The target is an isochorismatase-like domain-containing protein. Its binding site spans a strand and the neighboring helices and loops, and the binder is a nanobody.

Target sequence: MLLDVANSTLVIVDVQEKLAPVIHQRDQLIARMRWLGEIAHELDVCTLVTEQYPKGLGISVDDLSAVIENARVVEKLHFSAWQEPMFKDVITQQGKKQVVLMGMEAHVCILQTAHDLKQAGYHVFVVEDAVGSRRESDKQTALARLRQLDIHIVSSEMVAYEWLHQSGTDTFRHITKNWIRG

Starting nanobody: QLQLQESGPGLVKPSETLSLTCTVSGGSISSRGYLWGWIRQPPGKGLEWIGHIEAKGHAAYNPSLENRVTISVDTSKNQFSLKLSSVTAADTAVYYCARASNRATSYLEFDYRGQGTLVTVSS

In silico complex, binder last:
Amino acid sequence: MLLDVANSTLVIVDVQEKLAPVIHQRDQLIARMRWLGEIAHELDVCTLVTEQYPKGLGISVDDLSAVIENARVVEKLHFSAWQEPMFKDVITQQGKKQVVLMGMEAHVCILQTAHDLKQAGYHVFVVEDAVGSRRESDKQTALARLRQLDIHIVSSEMVAYEWLHQSGTDTFRHITKNWIRG
Amino acid sequence: QLQLQESGPGLVKPSETLSLTCTVSGGSISSRGYLWGWIRQPPGKGLEWIGHIEAKGHAAYNPSLENRVTISVDTSKNQFSLKLSSVTAADTAVYYCARASNRATSYLEFDYRGQGTLVTVSS
Repeated sequence: MLLDVANSTLVIVDVQEKLAPVIHQRDQLIARMRWLGEIAHELDVCTLVTEQYPKGLGISVDDLSAVIENARVVEKLHFSAWQEPMFKDVITQQGKKQVVLMGMEAHVCILQTAHDLKQAGYHVFVVEDAVGSRRESDKQTALARLRQLDIHIVSSEMVAYEWLHQSGTDTFRHITKNWIRG
Repeated sequence: QLQLQESGPGLVKPSETLSLTCTVSGGSISSRGYLWGWIRQPPGKGLEWIGHIEAKGHAAYNPSLENRVTISVDTSKNQFSLKLSSVTAADTAVYYCARASNRATSYLEFDYRGQGTLVTVSS
């Protein structure tokens, strides 16, 4: 199944001040999250953001502030975002069937959120170049398990091109000029 | 200082559409990081969230009302509006417009609220 821009919600999981610094390849991952989050905004794909216990772990990192300001932010204590009543309400209200996941940690909140969303009937896509864990081995084990659960593993550029669908449009030229070729 | 003011008819007949406008002054409805919402309080009852809208036009609604409610935004007039169709006596309430942070922890958490306007549904 390919992503449909009209049927997608972007979810950024727990990219927080006290968690992000310990994540393997942090800077590269946050750069990809910002890149795809900006494209999602340009294409009118709604973005939801989760923050795990922000009183203890801080709020989302400043590097994502522009993306966060265009999003709905939901605090959680469950590792699976789906188990938080407010998150379940907000994502259900989008009326979309495809969920694109980015963030951290791949083997904890990403894995459990993806599992629960799949079980709830969503088509789930995990962006492998925009998820991270403290240890690379935990990320790779999580991605392998997600594949076994029929969760789609994609790259950020795959997401952008599937949303764009065709070349030669004004939208395609705008996005490629400002994010892909620039 | 940011101020929100509701306007619209105070009396609506059953089966008709309730229509209210919220005028925002002392700030911009296009400011990022905010949701622009409608809430109501029926006589003798607690507050009920109706819905909210982002400046770009993305709206969300209380599931119990979503078939009858439309919220829209007009950034050029610095206003947002509520339409609630097919009203009954149960829709009699004080209606408030409100601004919430995109970080609000509940639908009824807001940092600014209008004075409220009573709308009565009666023949």

Residues are numbered sequentially along each chain, not by an antibody scheme. Each variant makes one or more swaps in the template, the best nanobody so far. All structures and effects are computational predictions, untested by experiment.

Benchmarked against the starting template, the L108G variant ranks about equally for predicted binding. Neither leucine nor glycine at this CDR3 position holds a steady contact with the target, which may explain the tolerance. The template keeps L108.

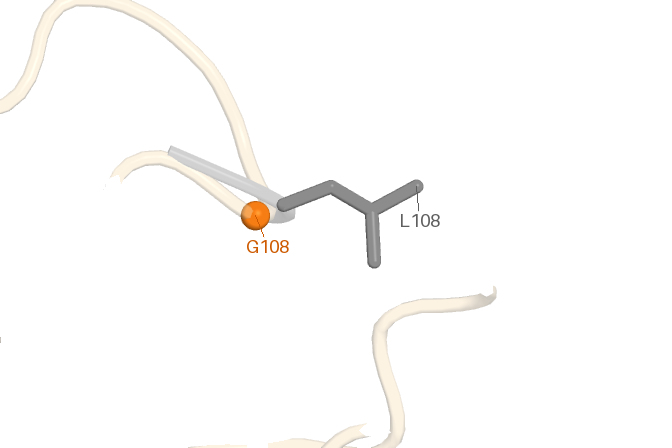
L108G is shown with the old side chain in gray and the new residue in orange; target residues, blue in close-ups, are too distant to appear here. Dashes in these pictures mark polar contacts in a single prediction; the text goes by what most predictions agree on, which may be fewer bonds.

With L35I in CDR1 and Y107R in CDR3, affinity is expected to decrease. In the template, L35 rests against target R72 and Y107 against target M86. The variant cannot be placed reliably on the target, so its contacts are unknown and neither swap can be blamed alone. Both are dropped.

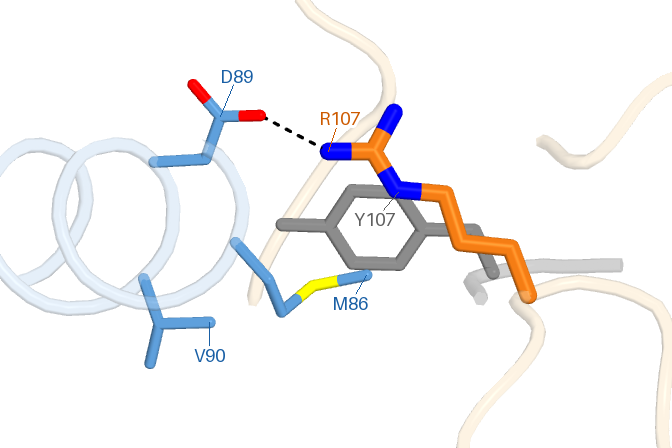
Y107R is shown beside target M86, D89 and V90.

With E54M in CDR2, the modelled complex seems more tightly bound. The glutamate only grazes target N70, whereas methionine packs against both N70 and A71. A flexible, uncharged side chain plausibly settles onto this patch more easily than a carboxylate, which is costly to strip of water. E54M enters the template.

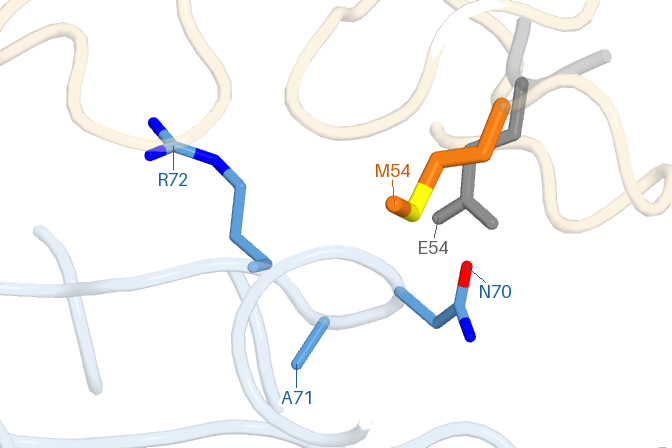
E54M is shown beside target N70, A71 and R72.

Versus the template, the pairing of R32N in CDR1 and Y61F in CDR2 is predicted to bind better. Asparagine keeps the arginine's packing against target E69 but gives up its salt bridge. Binder position 61 goes from a backbone hydrogen bond with target Q93 to a faint contact, while binder H58 gains packing against target R72. These contacts do not readily explain the gain, and neither swap is tested alone. Both are carried forward.

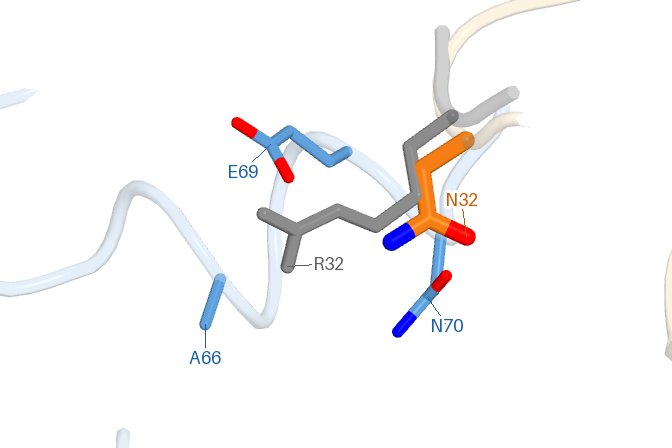
R32N is shown beside target A66, E69 and N70.

Benchmarked against the template, the variant with G33S in CDR1 and R103Y in CDR3 ranks far lower for predicted binding. In the template, G33 makes a backbone-to-backbone hydrogen bond with target E69, while R103 forms a salt bridge with target E51 and lies against target V73. The variant has no dependable binding pose. Tyrosine cannot supply the positive charge, but the serine may also contribute to the loss. Neither is kept.

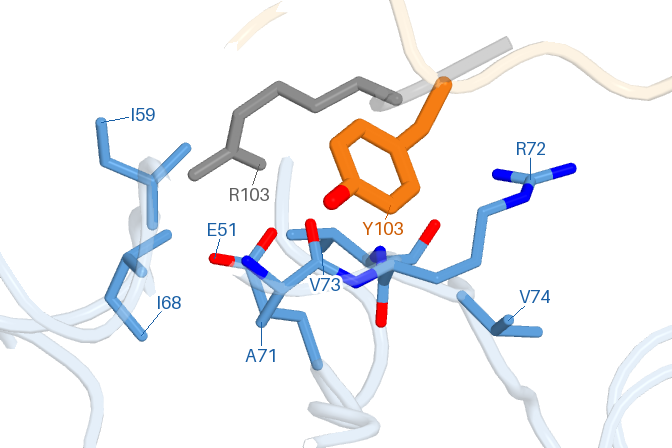
R103Y is shown with the variant laid onto the template's pose, near target E51, I59 and V73.

With G33H alone, predicted affinity decreases. The backbone hydrogen bond to target E69 survives, histidine adds packing against that residue, and binder N32 gains a hydrogen bond to it. The contacts therefore do not explain the loss. Glycine may permit a loop shape that other residues strain to adopt, and it stays.

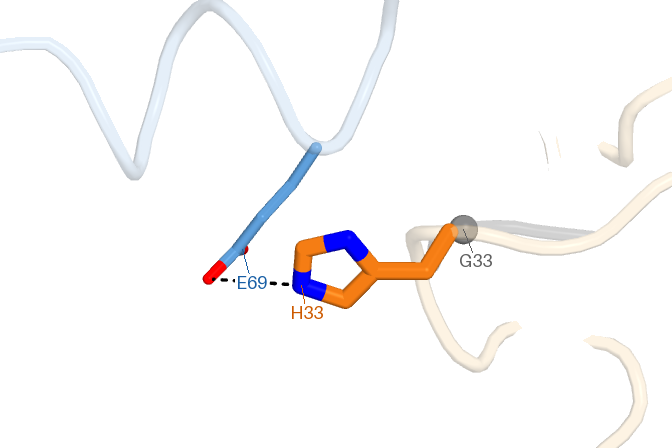
G33H is shown beside target E69.

With A60I in CDR2, the computed complex seems more tightly bound. Alanine scarcely reaches target Q93, but isoleucine packs against target R72, V90 and Q93. The larger hydrophobic group probably fills space between the valine and the aliphatic parts of the two polar side chains. Other contacts shift too: target R72 gains contacts with binder M54 and the H58 backbone, while losing hydrogen bonds to the CDR3 backbone. A60I joins the template.

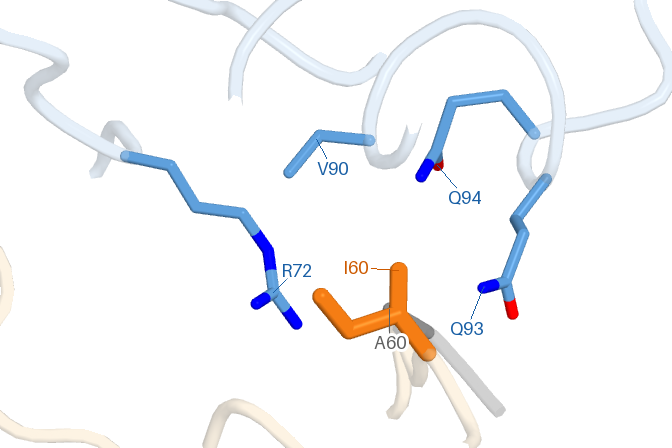
A60I is shown beside target R72, V90, Q93 and Q94.

Versus the template, N102F in CDR3 is predicted to bind far worse. The asparagine side chain hydrogen-bonds to the backbone of target I68 and A71. Phenylalanine keeps the main-chain bond to target V73 and packs against target I68, E69 and V73, but has no polar group to offer. The added packing apparently cannot repay the lost hydrogen bonds, and N102 remains.

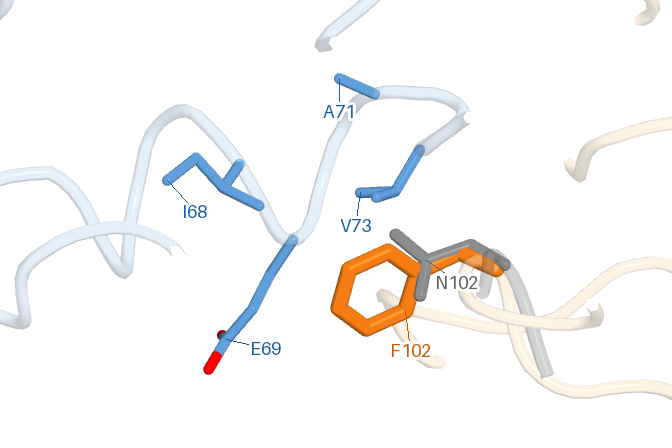
N102F is shown beside target I68, E69, A71 and V73.

Benchmarked against the template, the N32H variant ranks about level in predicted binding. Histidine preserves this CDR1 position's packing against target E69 and adds a hydrogen bond to target N70. Such a bond may yield little if it merely replaces one to water. The template retains N32.

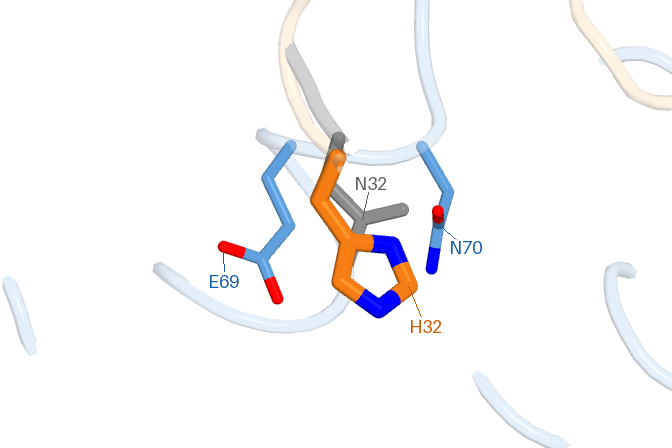
N32H is shown beside target E69 and N70.

With H58D in CDR2, affinity is expected to stay roughly where it is. Aspartate lies against target C46 as histidine does, although the backbone hydrogen bond to target R72 disappears. Neither the ring nor that bond appears essential, but the swap brings no advantage and is not adopted.

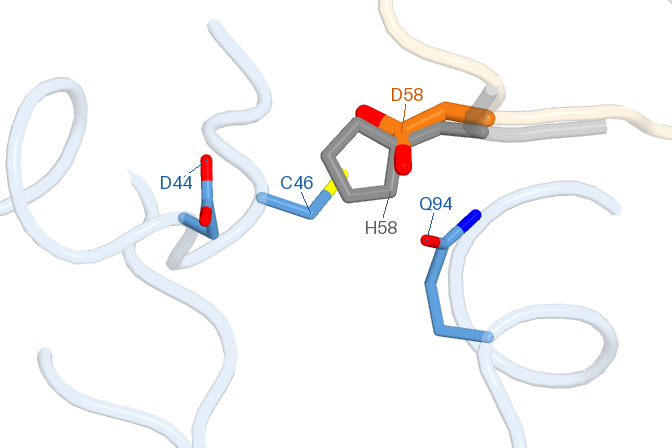
H58D is shown beside target D44, C46 and Q94.

With N32R in CDR1 and M54D in CDR2, the modelled complex seems about as tightly bound. Arginine restores the salt bridge to target E69. Aspartate gives up the methionine's packing against target N70, A71 and R72, retaining only a glancing contact with R72. A gain may offset a loss, or both swaps may matter little; the pair cannot distinguish these readings. The template is unchanged.

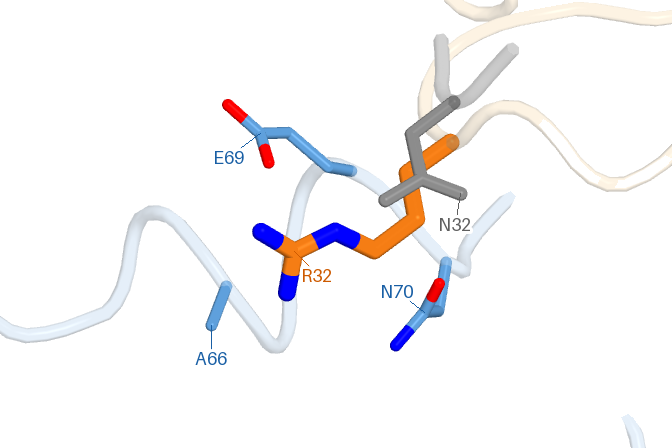
N32R is shown beside target A66, E69 and N70.

Versus the template, H52Y in CDR2 together with R103Y in CDR3 is predicted to bind worse. Binder position 52 loses its hydrogen bond to target R72 and makes no lasting contact in its place. Binder Y103 packs against target I68 and V73, but lacks the arginine's salt bridge to target E51 and its contact with target I59. Binder M54 also loses touch with target N70 and A71. Either swap could be responsible, and both are discarded.

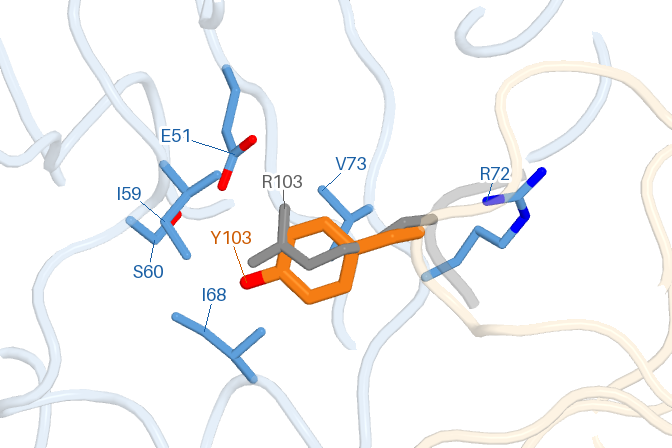
R103Y is shown beside target E51, I59, I68 and V73.

Benchmarked against the template, the Y107L variant ranks far lower for predicted binding. This CDR3 tyrosine both packs against target M86 and hydrogen-bonds to target D89. Leucine keeps only the packing. This helical patch seems to reward a long aromatic side chain with a polar tip, though the swap does not separate the ring's contribution from the hydroxyl's. Y107 stays.

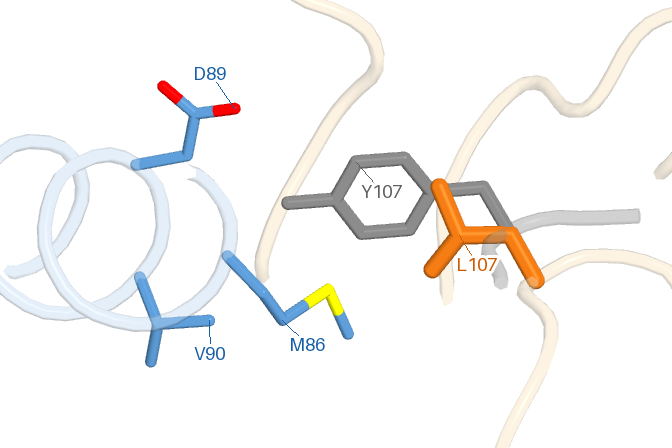
Y107L is shown beside target M86, D89 and V90.

With N102L in CDR3, affinity is expected to fall sharply. Leucine touches target A71 and keeps the main-chain bond to target V73, but the side-chain hydrogen bonds to the backbone of target I68 and A71 vanish. Because leucine is close to asparagine in shape, the result points to the missing amide more than to bulk. The swap is rejected.

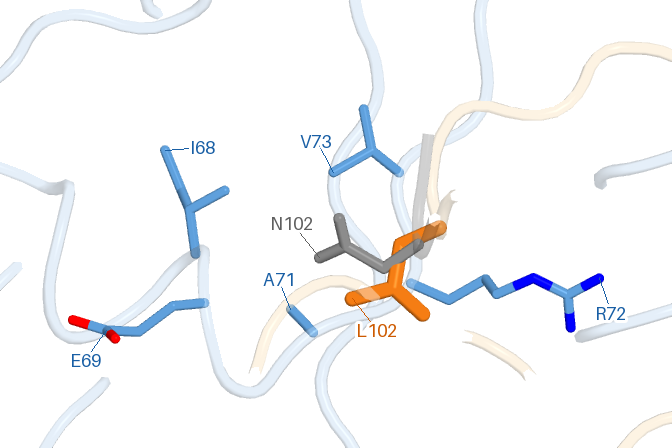
N102L is shown beside target I68, A71 and V73.

With N102I, the computed complex seems more loosely bound. Isoleucine packs against target E69, and its backbone bonds to target R72 and V73, but it too lacks the amide's hydrogen bonds. Binder M54, H58 and I60 also lose contacts with target R72. New backbone bonds to that arginine from binder I102 and A104 may soften the loss relative to leucine or phenylalanine. The template keeps its asparagine.

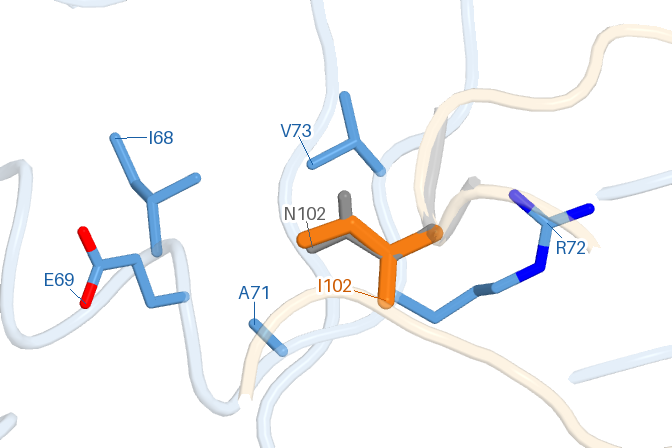
N102I is shown beside target I68, E69, A71, R72 and V73.

Versus the template, M54Y in CDR2 is predicted to bind worse. Methionine spans target N70, A71 and R72, whereas tyrosine packs only against R72, and binder H58 and I60 lose their contacts with that arginine. A rigid ring probably follows this surface less well than a flexible chain. M54 is retained.

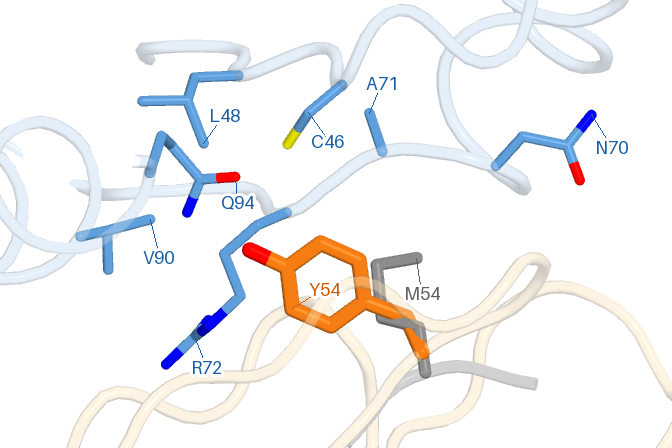
M54Y is shown beside target N70, A71, R72 and V90.

The best design overall carries R32N, E54M, A60I and Y61F. It is predicted to bind far better than the starting nanobody, and its interface is modelled with confidence.

Final nanobody: QLQLQESGPGLVKPSETLSLTCTVSGGSISSNGYLWGWIRQPPGKGLEWIGHIMAKGHAIFNPSLENRVTISVDTSKNQFSLKLSSVTAADTAVYYCARASNRATSYLEFDYRGQGTLVTVSS

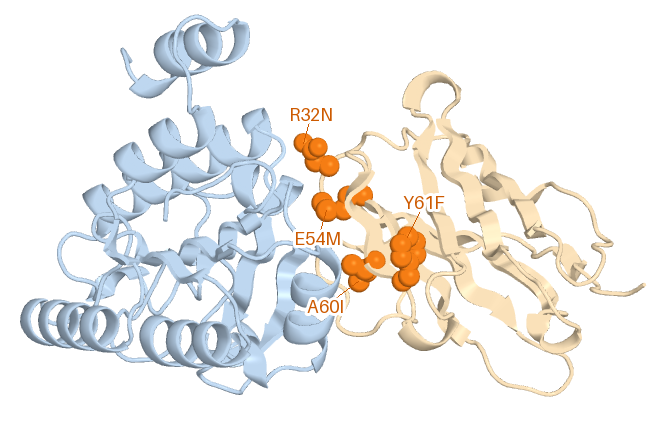
The final complex is shown with the target in pale blue, the binder in pale orange and the side chains that differ from the start as orange spheres.

The predictions favor a binder whose CDR3 meets specific polar partners: an amide at 102 for the backbone of target I68 and A71, and a tyrosine at 107 for target M86 and D89. An arginine at 103, facing target E51, also looks valuable, although it is replaced only alongside other swaps. The same caution applies to binder L35 and H52, which contact target R72.

In CDR2, the predictions favor hydrophobic packing around that arginine, with isoleucine at 60 reaching target V90 and Q93 and, less decisively, a flexible methionine at 54 covering target N70 and A71. In CDR1 they favor glycine at 33. Binder positions 32, 58 and 108 tolerate some variation. The changes to avoid are a bulky ring at 33 or 54 and, above all, a purely hydrophobic side chain in place of the hydrogen-bonding residue at 102 or 107.